An isoleucine in a loop, with a proline beside it, marked the site on this target, an aspartyl protease family protein from Bacteroidota. The starting point was a 92-residue minibinder. All structures, and all verdicts on whether binding rose, fell or held, were computed rather than measured.

Target sequence: MSKSLTLKGAGILRVIETPIIIHNPATNNSIKYSAIWDTGATGSVITKKVSADLGLIPTGMSHVNTANGVAIQRTFTVDISFTNGAKAEGIAVTELDDLAGDSEVLIGMDLISLGDFSITNHNGKTCMSFRIPSAHEIDYVASPNFGVVKVTPAASVPQAKPNDKCPCGSGEKYKRCHGKR

Starting binder: MSEAARRFVKVVEDLLPQAERLAARREGEYVFHVYPHKIGVGEISGEEYARQLKLLIEAMFRRKGYEVEVDVEVESRKGDEVEVDIFVWVRV

Here is the predicted structure of the unmutated complex.
Amino acid sequence: MSKSLTLKGAGILRVIETPIIIHNPATNNSIKYSAIWDTGATGSVITKKVSADLGLIPTGMSHVNTANGVAIQRTFTVDISFTNGAKAEGIAVTELDDLAGDSEVLIGMDLISLGDFSITNHNGKTCMSFRIPSAHEIDYVASPNFGVVKVTPAASVPQAKPNDKCPCGSGEKYKRCHGKR
Amino acid sequence: MSEAARRFVKVVEDLLPQAERLAARREGEYVFHVYPHKIGVGEISGEEYARQLKLLIEAMFRRKGYEVEVDVEVESRKGDEVEVDIFVWVRV
């Protein structure tokens, strides 16, 4: 069953933040936090506030590159619930001191790659959406008009010349498509 | 740099995949013994760490439908590190 969530901004969002629930699998306790979504992170992150709030025990370690060399940070095992009702179980998350803003969780590519993730900024309003499982591929090179509404009155559609792009939006010449585009 | 890097074994994260590999071969009872490993626990007492680790491992197995018993013993403590000995009995 597909599960989806959407965040719509009133304008351009410079940071994608959504609510998220972190669970301690050992106790079944859970707490809601604000999470930043970050495609530039390979793994997901919690702050020390989260590990302390939930009484998490460390279950591993991760190496983090810093300006001063490699630092070793503790990792924890958590379950994560998204607002769409999807739950990711047994996720290793790295502990850091702080994150930007009021967020206590960072959602990295380990979680984003479980589904389809999009950000659009049509008419100056950000729409972020995420769904699990992945069900679609969007390739603007192969389909440059994907999602663009074209209004052509059927009675007034001119005959395309053979070498014009087909009006159906396929990207094919008219002679090789609908009129021999 | 990779040569100088040290990583603790991920005790909890390794147990379930090992059990699943063995169970895929046949039904039965399996016992996993995790060699004692040192792990940094910070200010949590060794006894509290052991209790929580037992609960965590049990939860990870039980939510996959396994019957499980877990025994965690504290072998030693030095500073913020503990050394624990773990036995996991799994029925598939």
């Amino acid at each position: 069953m597909s599960k989806s969530l959407t965040l719509k901004g009133a304008g351009i969002l410079r940071v994608i933040e959504t609510p998220i629930i972190i669970h301690n699998p050992a106790t079944n306790n859970s707490i809601k936090y604000s999470a930043i979504w970050d495609t530039g992170a390979t793994g997901s992150v919690i702050t020390k506030k989260v590990s302390a709030d939930l009484g998490l025990i460390p279950t591993g370690m991760s190496h983090v590159n810093t300006a001063n060399g490699v630092a070793i940070q503790r990792t924890f095992t958590v379950d994560i619930s998204f607002t769409n009702g999807a739950k990711a179980e047994g996720i290793a998350v790295t502990e850091l001191d702080d994150l930007a803003g009021d967020s206590e969780v960072l959602i990295g590519m380990d979680l984003i790659s479980l589904g389809d993730f999009s950000i659009t900024n049509h008419n100056g309003k950000t729409c972020m959406s995420f769904r699990i499982p992945s069900a679609h591929e969007i390739d603007y090179v192969a389909s440059p008009n994907f999602g663009v509404v074209k209004v052509t009155p059927a009675a007034s559609v001119p005959q395309a010349k053979p070498n014009d792009k087909c009006p159906c939006g396929s990207g094919e010449k008219y002679k090789r498509c609908h009129g021999k585009r | 740099m990779s040569e100088a890097a040290r990583r603790f074994v991920k005790v909890v994260e390794d147990l379930l995949p090992q059990a699943e590999r063995l169970a895929a071969r046949r039904e039965g009872e399996y016992v996993f013994h995790v060699y004692p490993h040192k792990i940094g626990v910070g200010e949590i007492s060794g006894e509290e760490y052991a209790r929580q680790l037992k609960l965590l491992i049990e939860a990870m197995f039980r939510r996959k439908g396994y019957e499980v018993e877990v025994d965690v013993e504290v072998e030693s403590r030095k500073g913020d590190e503990v050394e624990v000995d773990i036995f996991v009995w799994v029925r598939v």

The binder's second helix laid Tyr49, Gln52 and Leu53 against that isoleucine, target Ile57. Further along the helix, Leu56 met target Pro25 and Thr77, and Arg63 formed salt bridges with target Asp79 and Glu89. Binder Val12 and Ile39 rested on target Thr59. This design was the initial reference, meaning the best so far, on which each round's mutations were made.

In round 1, F8L, E13R and R63K sharply reduced predicted affinity. Binder Phe8 and Glu13 had only grazed target Met61 and Ala92, whereas Arg63 had engaged the acidic pair. Lysine keeps the charge but lacks arginine's broad hydrogen-bonding head, a possible cause. The variant could not be placed reliably on the target, so its contacts were unknown.

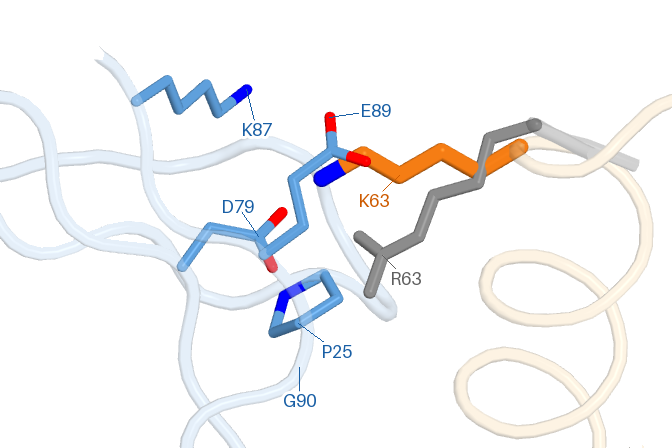
R63K near target Asp79 and Glu89, overlaid on the earlier pose, with the old side chain gray, the new one orange and target residues blue. Throughout, dashed lines are the polar contacts of just the one model drawn; a bond that most other predictions lack is treated as absent in the text.

Round 2 combined E13D, Y49S and A59G, and predicted affinity trailed the reference by far. Binder Tyr49 had covered target Ile57 and Pro58 and hydrogen-bonded to the Pro58 backbone. Serine is probably too small to replace that ring, and glycine may have loosened the helix. No dependable pose emerged.

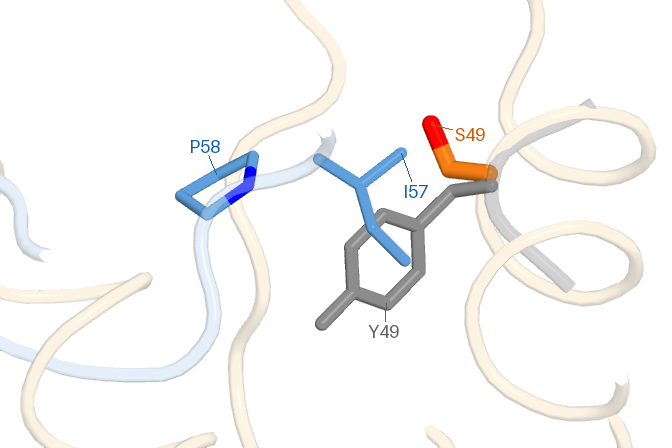
Y49S beside target Ile57 and Pro58, overlaid on the earlier pose.

With G42I, Q52L and R63L, round 3 gave a much weaker binder by the model's reckoning. Binder Gly42 had brushed target Arg74, and Gln52 had lain against target Ile57. The placement became uncertain, plausibly because leucine at position 63 offered the acidic pair no positive charge.

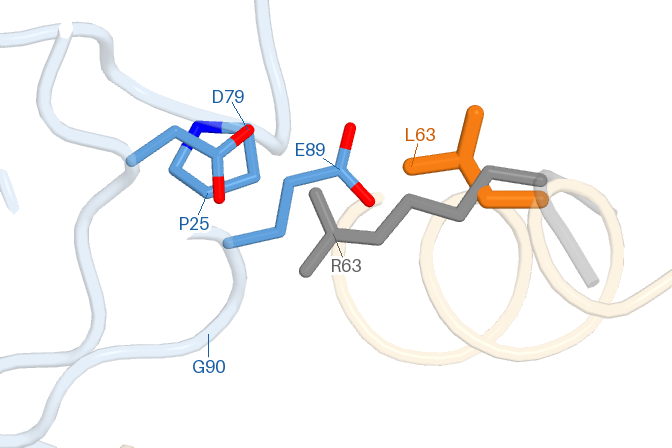
R63L near target Asp79 and Glu89, overlaid on the earlier pose.

For G42Q, L53A and L55Y in round 4, computed affinity fell steeply, and the binding mode was unresolved. Alanine would withdraw most of binder Leu53's hydrophobic surface from target Ile57. Tyrosine also added bulk where binder Leu55 had skimmed target Ala26, so the cause remained open.

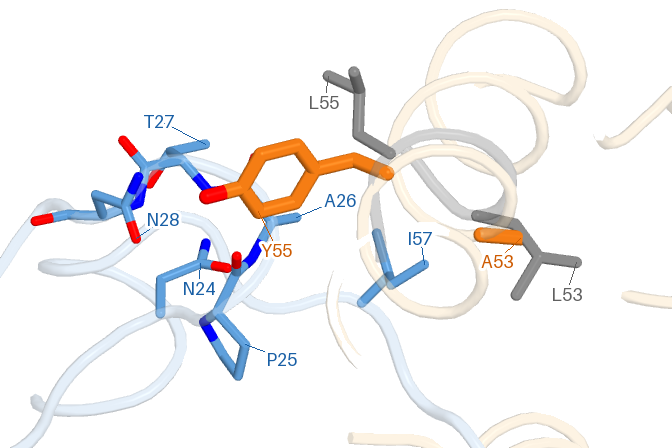
L55Y and L53A near target Ala26 and Ile57, overlaid on the earlier pose.

Round 5 applied R6Q, Q52T and L53I, and contact with the target was expected to weaken greatly. Binder Arg6 had been marginal, near target His63. The other mutations put β-branched side chains, which suit helices less well, at positions facing target Ile57. They may have disturbed that fit, although no trustworthy pose was available to show it.

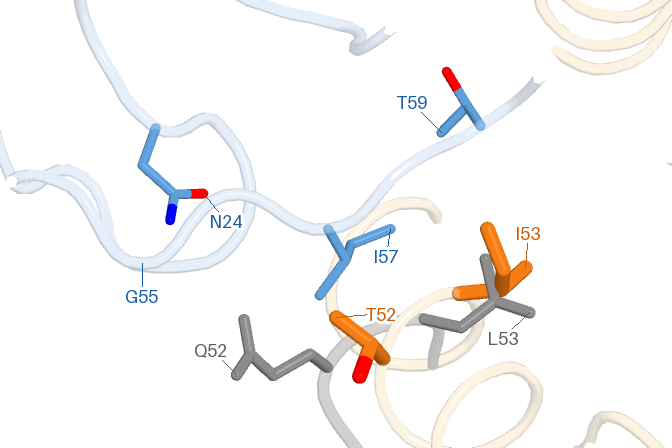
Q52T and L53I with target Asn24, Gly55, Ile57 and Thr59.

In round 6, I39M, Y49F and L56E were a large predicted loss for binding, again without a settled pose. Binder Ile39 had packed against target Pro58 and Thr59, and Tyr49 lost its hydroxyl. Glutamate brought a charge to where binder Leu56 had met target Pro25 and Thr77, probably a poor match for nonpolar packing.

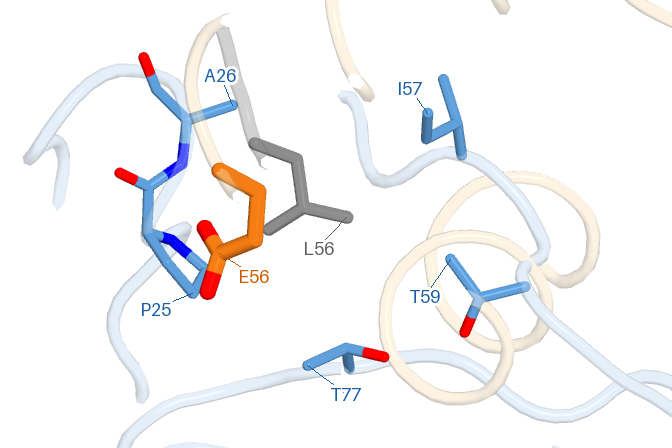
L56E near target Pro25 and Thr77, overlaid on the earlier pose.

The A5Q, Y49S and L53D mutations of round 7 severely lowered modelled affinity and left the pose in doubt. Binder Ala5 had made no lasting contact. The others replaced large side chains on target Ile57 with small polar ones, one of them charged, which likely removed much of its hydrophobic cover.

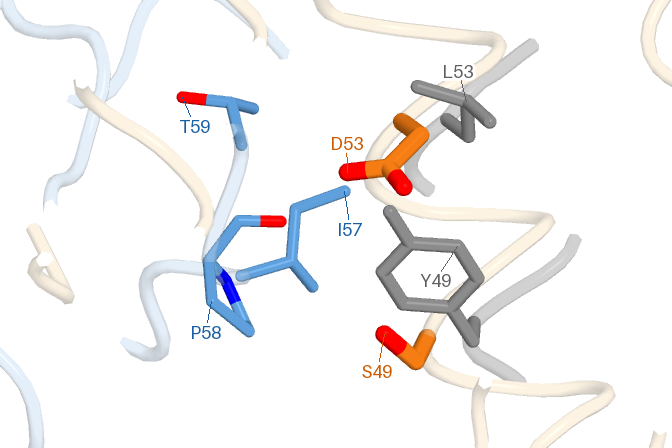
Y49S and L53D near target Ile57 and Pro58, overlaid on the earlier pose.

Round 8 introduced A5P, R7Y and Y49F, and predicted affinity roughly equalled that of the reference. Binder Phe49 still covered target Ile57 and Pro58 without the hydrogen bond, suggesting that the ring mattered more than the hydroxyl. Binder Pro5 and Tyr7 lightly touched the target strand around Gly60.

The pose also shifted, which may have compensated. Binder Phe8 replaced Val12 on target Thr59, binder Ile44 reached target Ile57, and binder Gln52 hydrogen-bonded to target Asn24. The mutations were not carried forward.

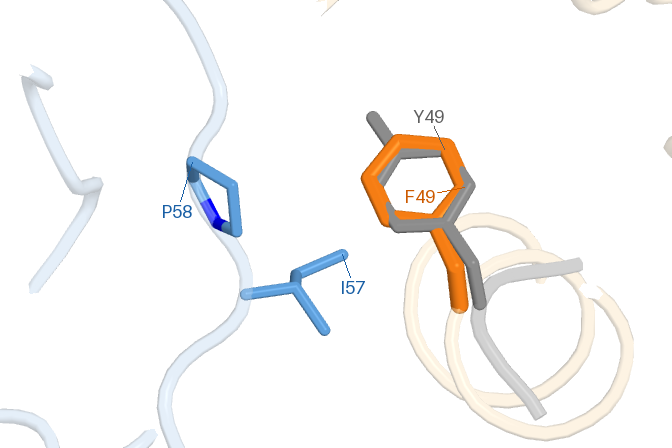
Y49F beside target Ile57 and Pro58.

V12A, E13D and A59G made the round 9 variant a weaker binder in the model, with no reliable placement. Alanine shortened binder Val12, which had rested on target Thr59. The other two mutations, at positions just touching target Ala92 and Pro25, had also appeared in round 2 and may have contributed to both losses.

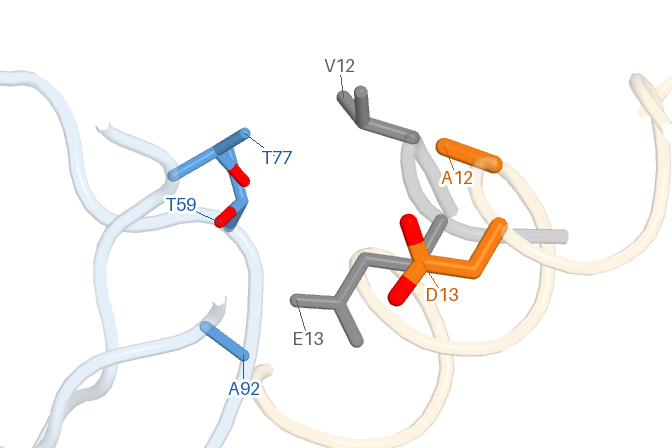
E13D and V12A near target Thr59 and Ala92, overlaid on the earlier pose.

In round 10, with L53F, A59F and R63S, predicted affinity dropped far below the reference. The new rings might have crowded target Ile57 and Pro25, while serine could not reproduce the salt bridges of binder Arg63. Without a credible pose, these remained inferences.

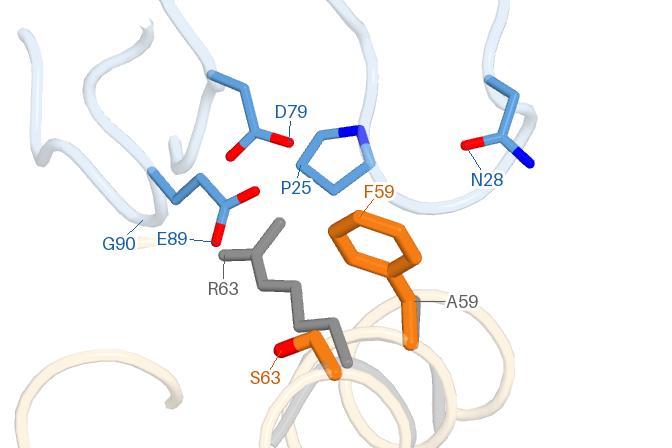
R63S and A59F near target Pro25, Asp79 and Glu89, overlaid on the earlier pose.

When round 11 applied R6E, R7Q and L56F, binding was expected to weaken. The binder's N-terminal loop, which had hardly engaged the target, lost positive charge. Phenylalanine may also have fitted less well than binder Leu56 against target Pro25 and Thr77, but the variant's position was too uncertain to tell.

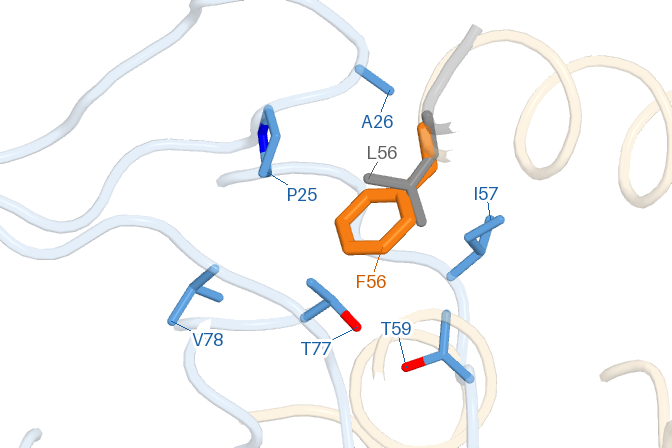
L56F near target Pro25 and Thr77, overlaid on the earlier pose.

In round 12, R6F, F8L and Q52M were a predicted gain for binding. Binder Phe8 had only grazed target Met61, but in a shifted pose Leu8 packed on target Thr59, joined by binder Val9 as Val12 let go. Binder Phe6 brushed target Met61, where Arg6 had brushed His63.

Binder Met52 kept the contact with target Ile57. Being nonpolar, flexible and unbranched, it may have fitted there better than leucine or threonine. No mutation could be credited alone, and F8L had also been part of the round 1 loss. All three were kept in the new reference.

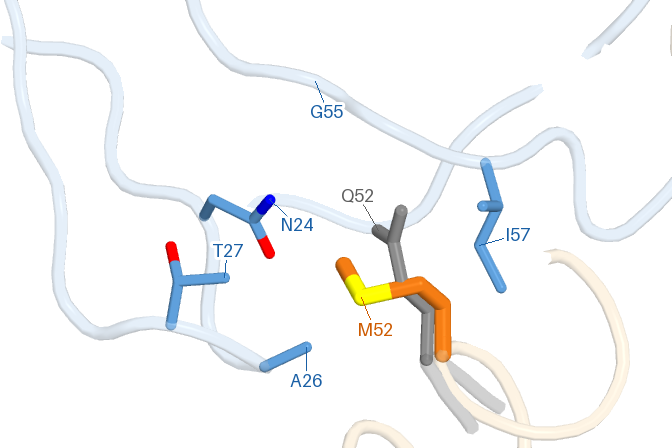
Q52M with target Asn24, Gly55 and Ile57.

The E3P, A4M and Y49E mutations of round 13 strongly reduced predicted affinity, and no convincing pose remained. Binder Glu3 and Ala4 had made only glancing contact near target His63. Glutamate exchanged the ring of binder Tyr49 for a charge beside target Ile57 and Pro58, the likelier source of the loss.

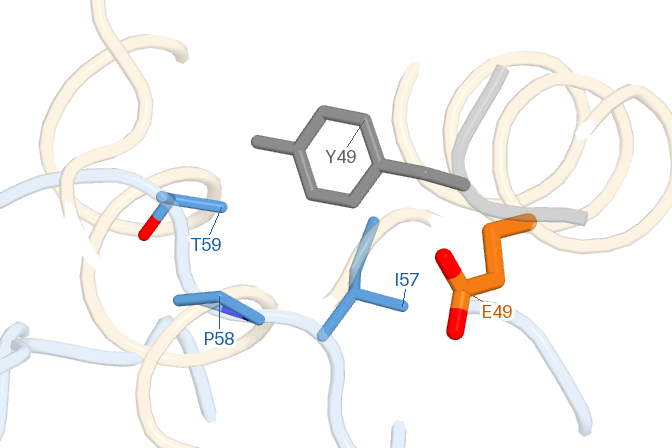
Y49E beside target Ile57 and Pro58, overlaid on the earlier pose.

With M1Q, L8F and R63D in round 14, computed affinity lagged far behind the reference, and the pose was indeterminate. Binder Met1 had scarcely met target Thr42, and L8F reversed the mutation now packing on target Thr59. Aspartate at binder position 63 would be expected to repel target Asp79 and Glu89.

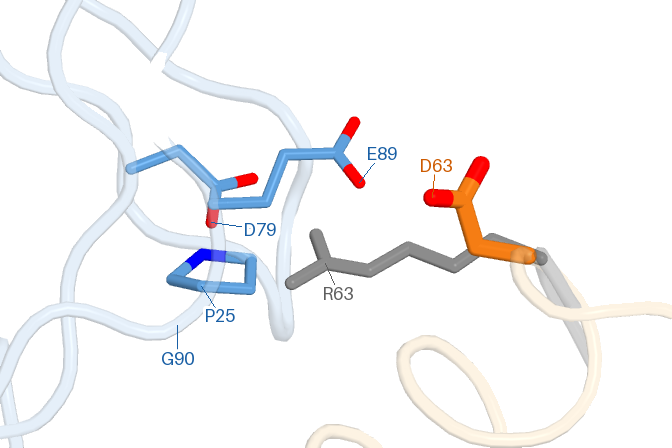
R63D near target Asp79 and Glu89, overlaid on the earlier pose.

Round 15 brought S2Y, G40K and I57L, and by the model's reckoning the variant was a much stronger binder. Binder Ser2 had hydrogen-bonded to target Asn65, whereas Tyr2 merely skimmed target His63. Binder Lys40, like the glycine before it, grazed target Pro58 and Arg74, and the binder's own position 57 still made no lasting contact.

These contacts did not explain the gain, which may have been indirect. Elsewhere, binder Phe6 settled on target Gly60, binder Leu56 traded target Thr77 for Ala26, and binder Met60 took up Thr77. All three mutations were kept.

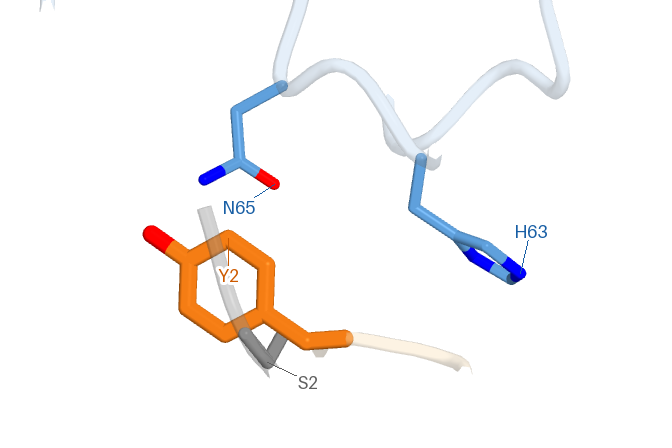
S2Y near target His63 and Asn65, with the old binder overlaid on the new pose.

The round 15 design was the best overall, carrying S2Y, R6F, F8L, G40K, Q52M and I57L. It was predicted to bind far better than the start, with a confidently modelled interface.

Final binder: MYEAAFRLVKVVEDLLPQAERLAARREGEYVFHVYPHKIKVGEISGEEYARMLKLLLEAMFRRKGYEVEVDVEVESRKGDEVEVDIFVWVRV

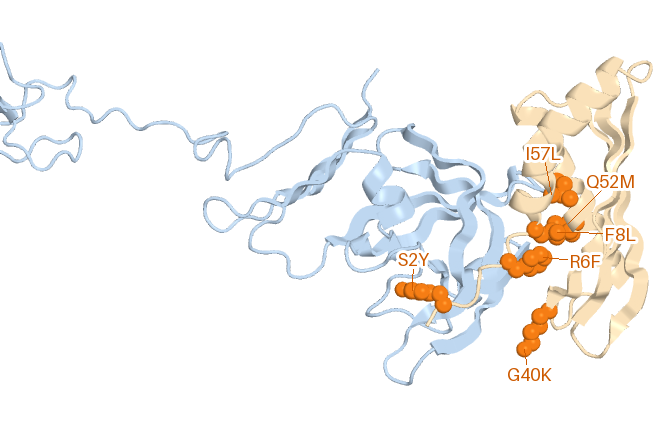
The final complex, with the target pale blue, the binder pale orange and side chains that differ from the start as orange spheres.

Taken together, the predictions favored hydrophobic cover for target Ile57 and Pro58: an aromatic ring at binder position 49, with Met52, Leu53 and Ile39 around it. They favored medium-sized nonpolar side chains, binder Leu56 and Met60, on target Pro25, Ala26 and Thr77, and arginine at binder position 63 facing target Asp79 and Glu89. Along the target strand from Thr59 to Met61, they favored nonpolar packing by binder Phe6, Leu8 and Val9, with backbone hydrogen bonds from binder Phe6 to target Met61 and from binder Leu8 to target Thr59.

The changes to avoid, on these predictions, were small or acidic side chains at binder position 49, acidic or aromatic ones at 56, and replacements of Leu53 or Arg63, even conservative ones. Since every round combined mutations, each single-position preference remained an inference.